The target was a DUF1858 domain-containing protein from a Nitrospirota bacterium.

Target sequence: MLKKMKKEDINPDTKISALLQEHPELMDFFLSLGLCGCEYGHDPSLGWPLWRAAKEKNLQVKELIEEIKKRLP

Starting minibinder, 82 residues: NPRIRRWLRFVENYAPSPAEAELQRSIIRILRYLARNGGRASPDDSRRYIAESEELIERHPESELAFMPKLLIRYFEELLAQ

Modelled complex:
């Protein structure tokens, strides 16, 4: 049985898709950042680790992780 | 309902593997239903779509798209709680 992902398990290598499997409510947050929402063709960001998503949006990955944690119970 | 339409657009543009084609079609059908009905559903429809979404997750446990039926379950559960 796979362990449930905890807030402290979230790190720069965590994939967006793995977060969405445990916390689908984050979809609206990622869409607000312009991730996971390509209008043409498959958007590859679903498979990105958080460090890649942060780099693409000119954010520090640590700040992105803290924003994610704020939205989790 | 702009949130439902954003979800629908994402799923419509998802490039599924052959094993994911049924999953994608089912998600699109449910989202189109919600879009046509202003994000609303009867209690009976909500329970039926929750059951369908649970079956989709069971059949596609490794799909990256499987978070969408989980999101739909939460959505319909919120409607039932109203």

Every structure and binding outcome described here came from computation, not from experiment.

## Round 1: Positions 14, 66, 67 and 70

According to the structural model, changing the binder from Y to Q at position 14, A to Y at 66, F to W at 67 and K to W at 70 decreased binding. In the starting design, loop residue Y14 lay against target L46. On helix 4, A66 grazed target Q21, F67 nestled among target L20, Q21, M27 and L46, and K70 hydrogen-bonded to Q21 while resting on target P24.

The variant could not be placed reliably on the target. Three larger aromatic side chains may have crowded the surface around Q21, but no single substitution could be blamed. The starting design remained the parent sequence, the best so far and the basis for the next round.

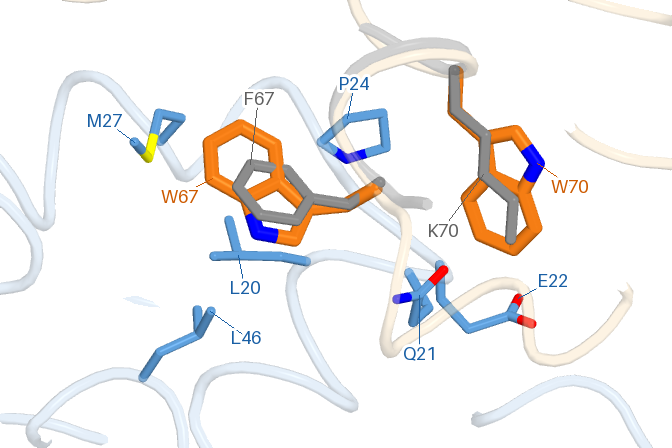
F to W at 67 and K to W at 70, overlaid on the parent's pose near target L20, Q21, P24, M27 and L46, with old side chains gray, new ones orange and target residues blue. Each close-up shows one of several predicted models, with close polar atoms joined by dashes; the text follows the consensus of the predictions, so the two can differ.

## Round 2: Positions 45, 60, 61 and 74

In this model, D to T at position 45, H to F at 60, P to A at 61 and R to L at 74 together appeared to leave the binder better at binding. The first three positions had no lasting contact with the target before or after. On helix 4, R74 had rested on target P24 and formed a salt bridge with target E25, whereas L74 only brushed them. Elsewhere, binder N13 reached target G41, and binder E64 gained a hydrogen bond to target S17.

The salt bridge was apparently dispensable in this combination, although the gain could not be assigned to any one change. All four substitutions entered the parent sequence.

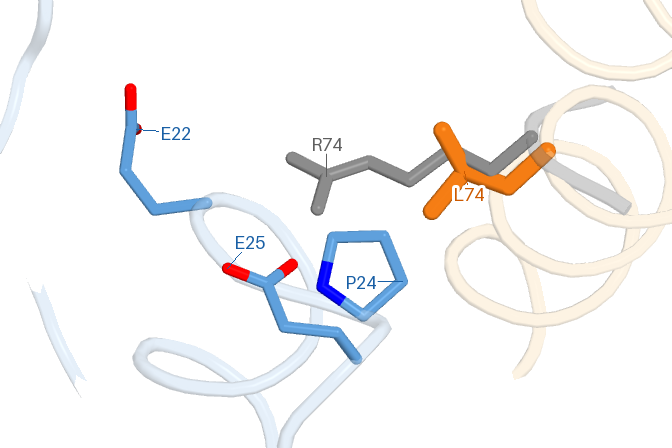
R to L at position 74, beside target E22, P24 and E25.

## Round 3: Position 1

After N to H at position 1, the binder showed about the same predicted affinity as the parent sequence. Neither residue at this chain end engaged the target steadily, and the substitution was not kept.

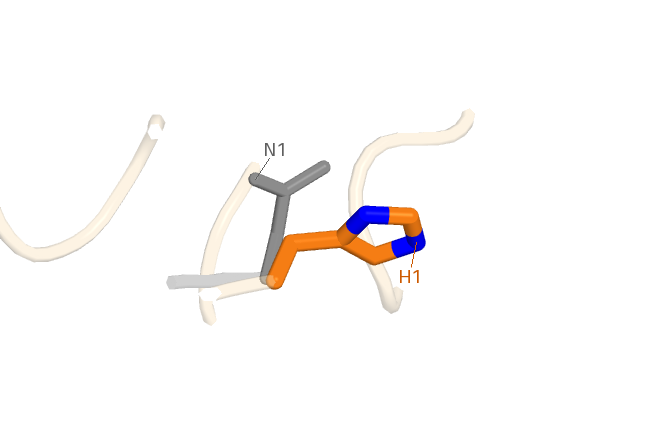
N to H at position 1, with no target residue close enough to draw.

## Round 4: Position 15

When A to P at position 15 was introduced, predicted binding improved greatly. In the loop after helix 1, alanine had made no steady contact, while proline settled against target E39. Binder F10 extended its contacts to target L31, L35 and G37, although binder N13 left target G41.

The proline ring restricts the backbone, and it may have held the loop in a shape that seated F10 more fully on this largely nonpolar patch. P15 was carried forward.

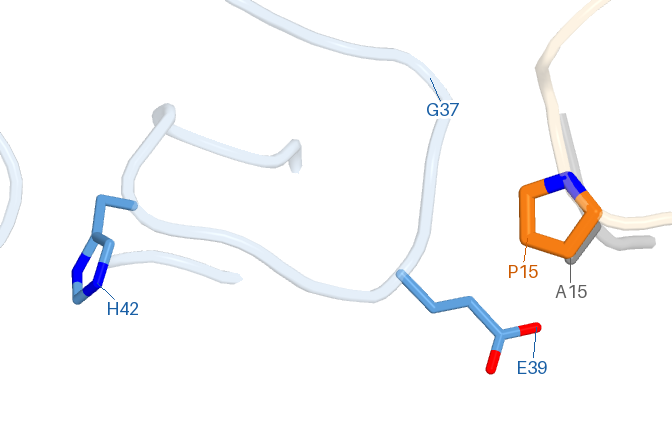
A to P at position 15, near target G37, E39 and H42.

## Round 5: Position 36

According to the structural model, R to E at position 36 left binding essentially unaffected. This helix 2 site had no stable target contact with either charge, which probably explained its tolerance. The parent sequence kept R36.

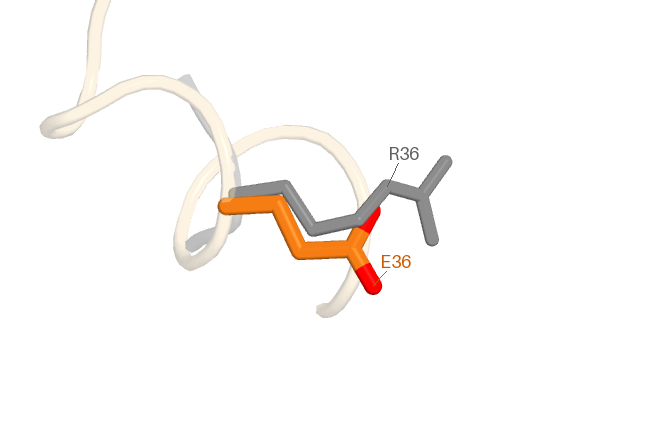
R to E at position 36, with no target residue nearby.

## Round 6: Position 15

In this model, P to R at position 15 appeared to make the binder far worse at binding. Arginine lay against target H42 in place of proline's contact with target E39, and formed no salt bridge with that acidic residue. Binder F10 lost target L35 and G37, contacts that had arrived with proline. This supported the inference that loop shape mattered more here than side-chain reach or charge. P15 stayed.

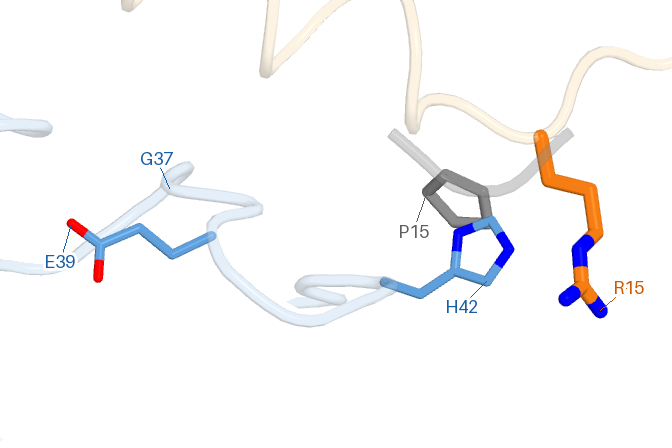
P to R at position 15, near target G37, E39 and H42.

## Round 7: Position 64

After E to L at position 64, the binder showed a large loss in predicted affinity. From the loop before helix 4, E64 had lain against target S17 and L46 and made a backbone hydrogen bond to target Q21. Leucine merely skimmed S17 and Q21. Binder F10 also lost target L35 and G37, while binder N13 picked up target C38.

A more hydrophobic side chain thus did not pack better, perhaps because branched leucine fitted this partly polar edge less well than flexible glutamate. E64 was retained.

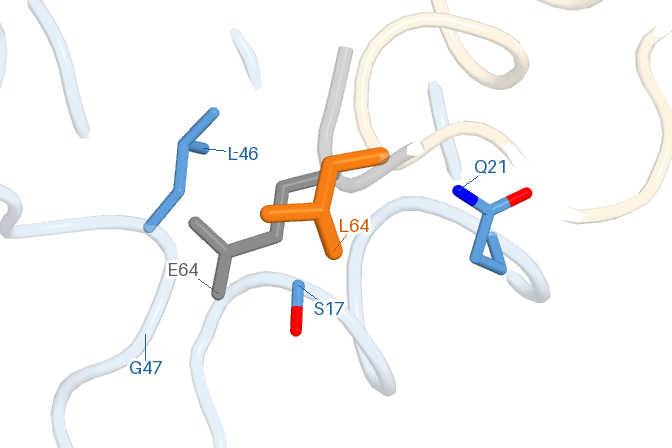
E to L at position 64, with target S17, Q21, L46 and G47.

## Round 8: Position 24

When Q to H at position 24 was introduced into the binder, predicted binding improved. Neither residue at this helix 2 site touched the target consistently, so the contacts did not explain the gain. H24 joined the parent sequence.

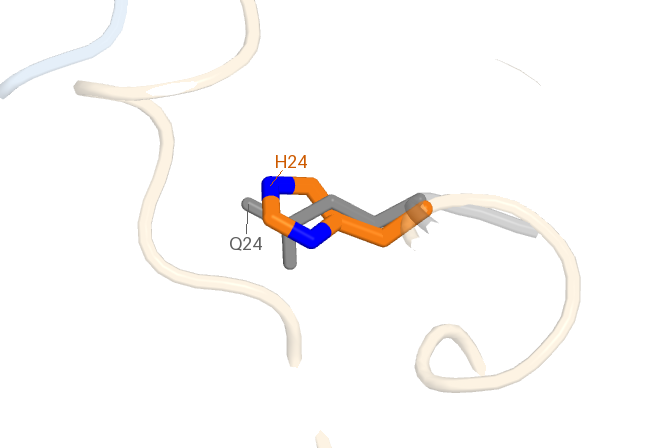
Q to H at binder position 24, with no target residue within drawing range.

## Round 9: Position 7

According to the structural model, W to E at position 7 sharply decreased binding. On helix 1, W7 had hydrogen-bonded to target D28, an interaction suited to its ring NH. Glutamate instead put a negative charge beside that aspartate, and repulsion was a likely cause of the loss.

The disturbance spread: binder F10 lost target L35 and G37, and binder S63 lost its backbone hydrogen bond to target Q21. New contacts from binder R6 to target L31 and binder P15 to target H42 did not compensate. W7 stayed.

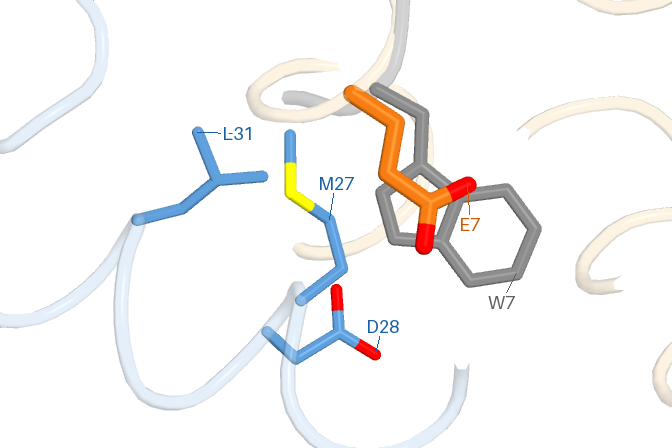
W to E at position 7, beside target M27, D28 and L31.

## Round 10: Position 74

In this model, L to Y at position 74 appeared to leave the binder much worse at binding. In the parent sequence, L74 now rested against target P24 and E25, but tyrosine kept only P24. Binder F10 also withdrew from target L31, L35 and G37. The bulky ring may have shifted how helix 4 sat, with consequences as far away as helix 1. The substitution was dropped.

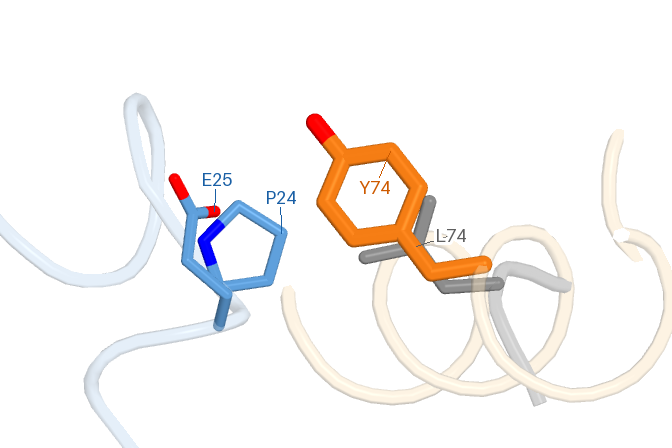
L to Y at position 74, beside target P24 and E25.

## Round 11: Position 10

After F to M at position 10, predicted affinity fell far below that of the parent sequence. From helix 1, F10 had contacted target M27, L31, L35, C36, G37 and L46. With methionine, the model found no dependable binding arrangement. Although also hydrophobic, a slim, flexible chain probably could not replace the broad, rigid face of the ring. F10 was kept.

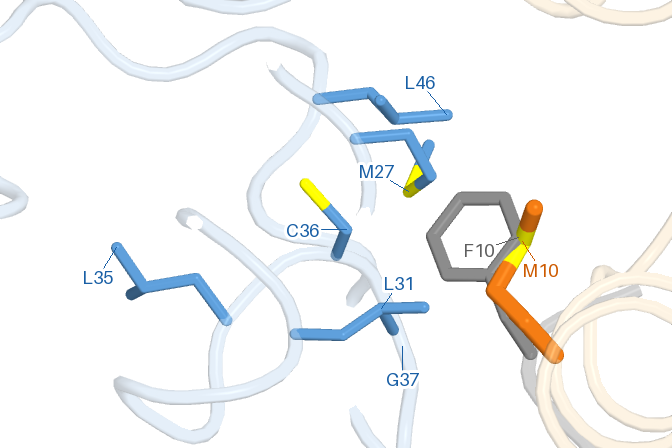
F to M at position 10, among target M27, L31, L35, C36, G37 and L46.

## Round 12: Position 66

When A to Y at position 66 was introduced alone, predicted binding weakened greatly. Tyrosine pressed against target Q21, which alanine had only grazed, and binder R6 gained contact with target L31. However, the backbone hydrogen bond from binder E64 to Q21 disappeared, as did a hydrogen bond from binder K70 to Q21.

The ring seemed to gain its contact at the expense of its neighbours' polar interactions, and it may also have contributed to the loss in round 1. A66 remained.

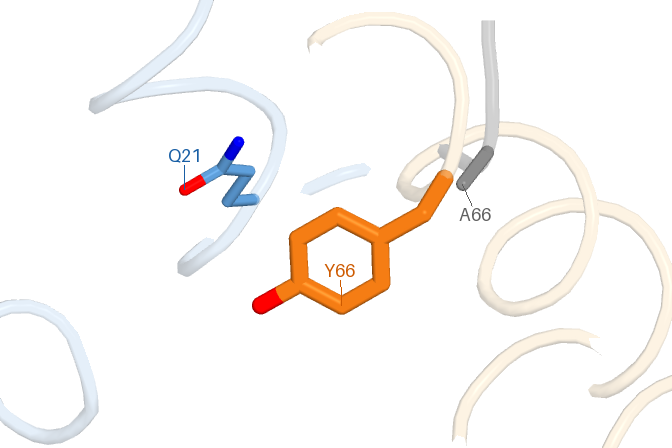
A to Y at position 66, next to target Q21.

## Round 13: Position 7

According to the structural model, W to L at position 7 decreased binding. Leucine traded the hydrogen bond to target D28 for nonpolar contact with target M27 and L31. The penalty was smaller than with glutamate, suggesting that losing the hydrogen-bond donor was costly and adding a like charge was costlier still. The parent sequence kept W7.

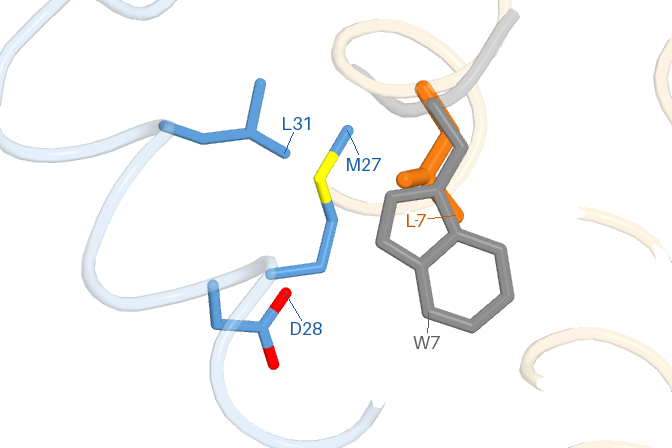
W to L at position 7, beside target M27, D28 and L31.

## Round 14: Position 67

In this model, F to E at position 67 appeared to make the binder far poorer at binding. F67 had sat among target L20, Q21, M27 and L46, with a backbone hydrogen bond to Q21. The variant had no trustworthy placement, so its contacts were unknown. Glutamate presumably removed hydrophobic packing and brought a charge that would be costly to bury. F67 was retained.

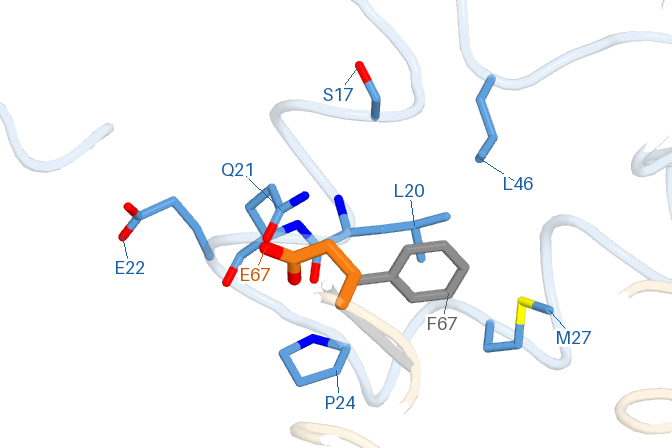
F to E at position 67, overlaid on the parent's pose near target L20, Q21, M27 and L46.

## Round 15: Position 66

After A to T at position 66, the binder showed a loss in predicted affinity. Threonine turned alanine's glancing contact with target Q21 into a hydrogen bond, and target D28 gained a salt bridge from binder R6 and packing from binder W7. In exchange, binder S63 lost its backbone hydrogen bond to Q21, binder E64 left target L46, and binder F10 left target G37.

As with tyrosine, a residue larger than alanine seemed to unsettle the arrangement around Q21. The substitution was not adopted.

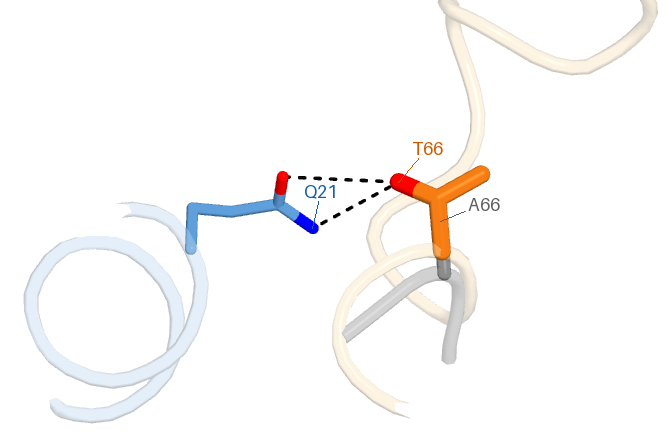
A to T at position 66, next to target Q21.

## Round 16: Position 74

When L to K at position 74 was introduced, modelled binding weakened sharply. Lysine kept leucine's contact with target P24 but lost target E25, forming no salt bridge despite its opposite charge. Binder F10 also lost target L35. Taken with the tyrosine result, this suggested that the site preferred a compact nonpolar shape. L74 stayed.

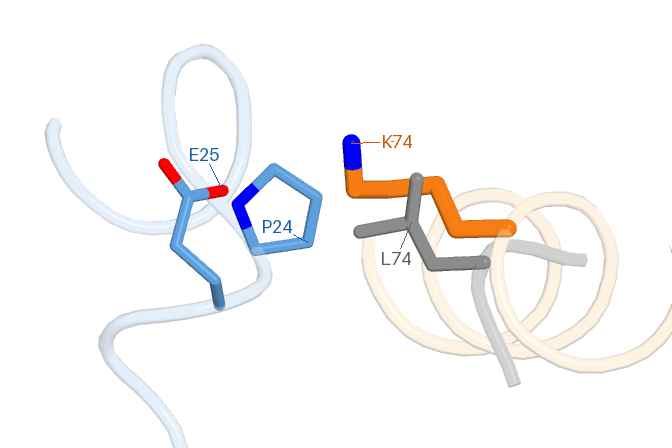
L to K at position 74, beside target P24 and E25.

## Round 17: Position 61

According to the structural model, A to P at position 61 left binding about the same. Neither loop residue held a contact with the target. Because this reversed one substitution from round 2, it suggested that position 61 had contributed little to that gain. The parent sequence kept A61.

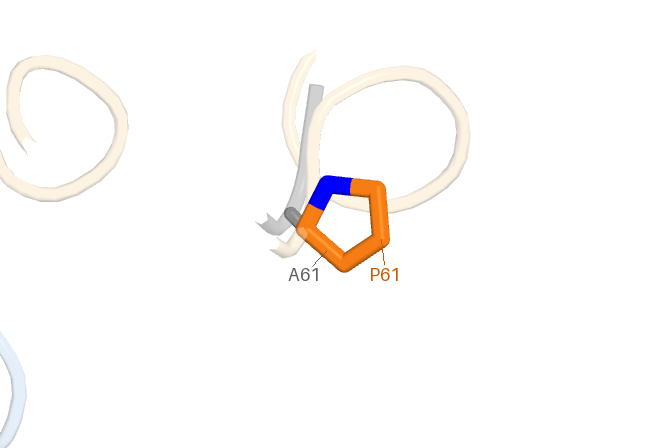
A to P at position 61, with no target residue near enough to show.

## Round 18: Position 63

In this model, S to H at position 63 appeared to leave the binder no better or worse at binding. Both loop residues hydrogen-bonded to target Q21 through the backbone, which probably explained why the side chain could change. Binder E64 lost its packing against target S17 without evident cost. S63 was retained.

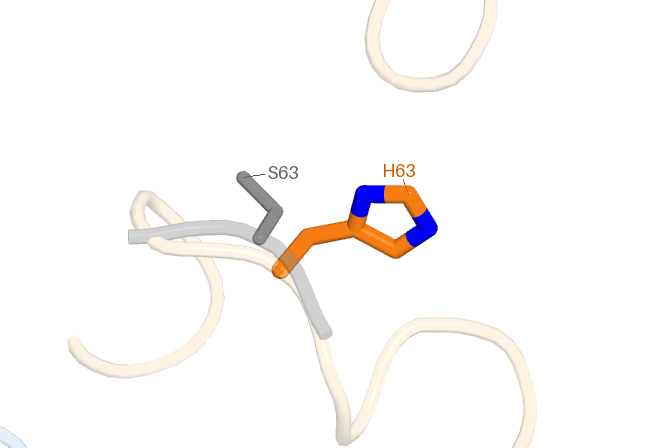
S to H at position 63, with no target residue close enough to draw.

## The resulting design and its lessons

The best design was the parent sequence established in round 8, which had a confidently modelled interface and was predicted to bind far better than the start. It carried A to P at position 15, Q to H at 24, D to T at 45, H to F at 60, P to A at 61 and R to L at 74.

Final sequence: NPRIRRWLRFVENYPPSPAEAELHRSIIRILRYLARNGGRASPDTSRRYIAESEELIERFAESELAFMPKLLILYFEELLAQ

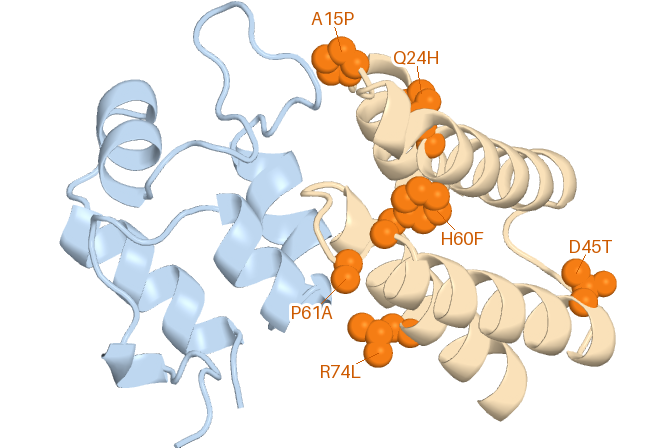
The final complex, with the target pale blue, the binder pale orange and side chains that differ from the start as orange spheres.

The predictions favored a binder built around two phenylalanines: F10 on the target surface formed by M27, L31, L35 to G37 and L46, and F67 on target L20, Q21, M27 and L46. Binder Y14 and L71 extended this packing, and leucine was the preferred residue tried at 74, against target P24 and E25. Proline at 15 gave the largest predicted gain, probably by helping to seat F10.

Around that core, the predictions favored polar partners for target D28 and Q21. D28 took a hydrogen bond from binder W7 and a salt bridge from binder R3. Q21 was held by binder K70 and the backbone at 63, 64 and 67, an arrangement best served by glutamate at 64 and a small alanine at 66.

The changes to avoid in the binder, by these predictions, were loss of the ring at 10 or 67, an acid or plain aliphatic chain at 7, arginine at 15, leucine at 64, extra bulk at 66, and tyrosine or lysine at 74. New contacts tended not to pay when they came at the expense of the packing around binder F10 or the hydrogen bonds to target Q21.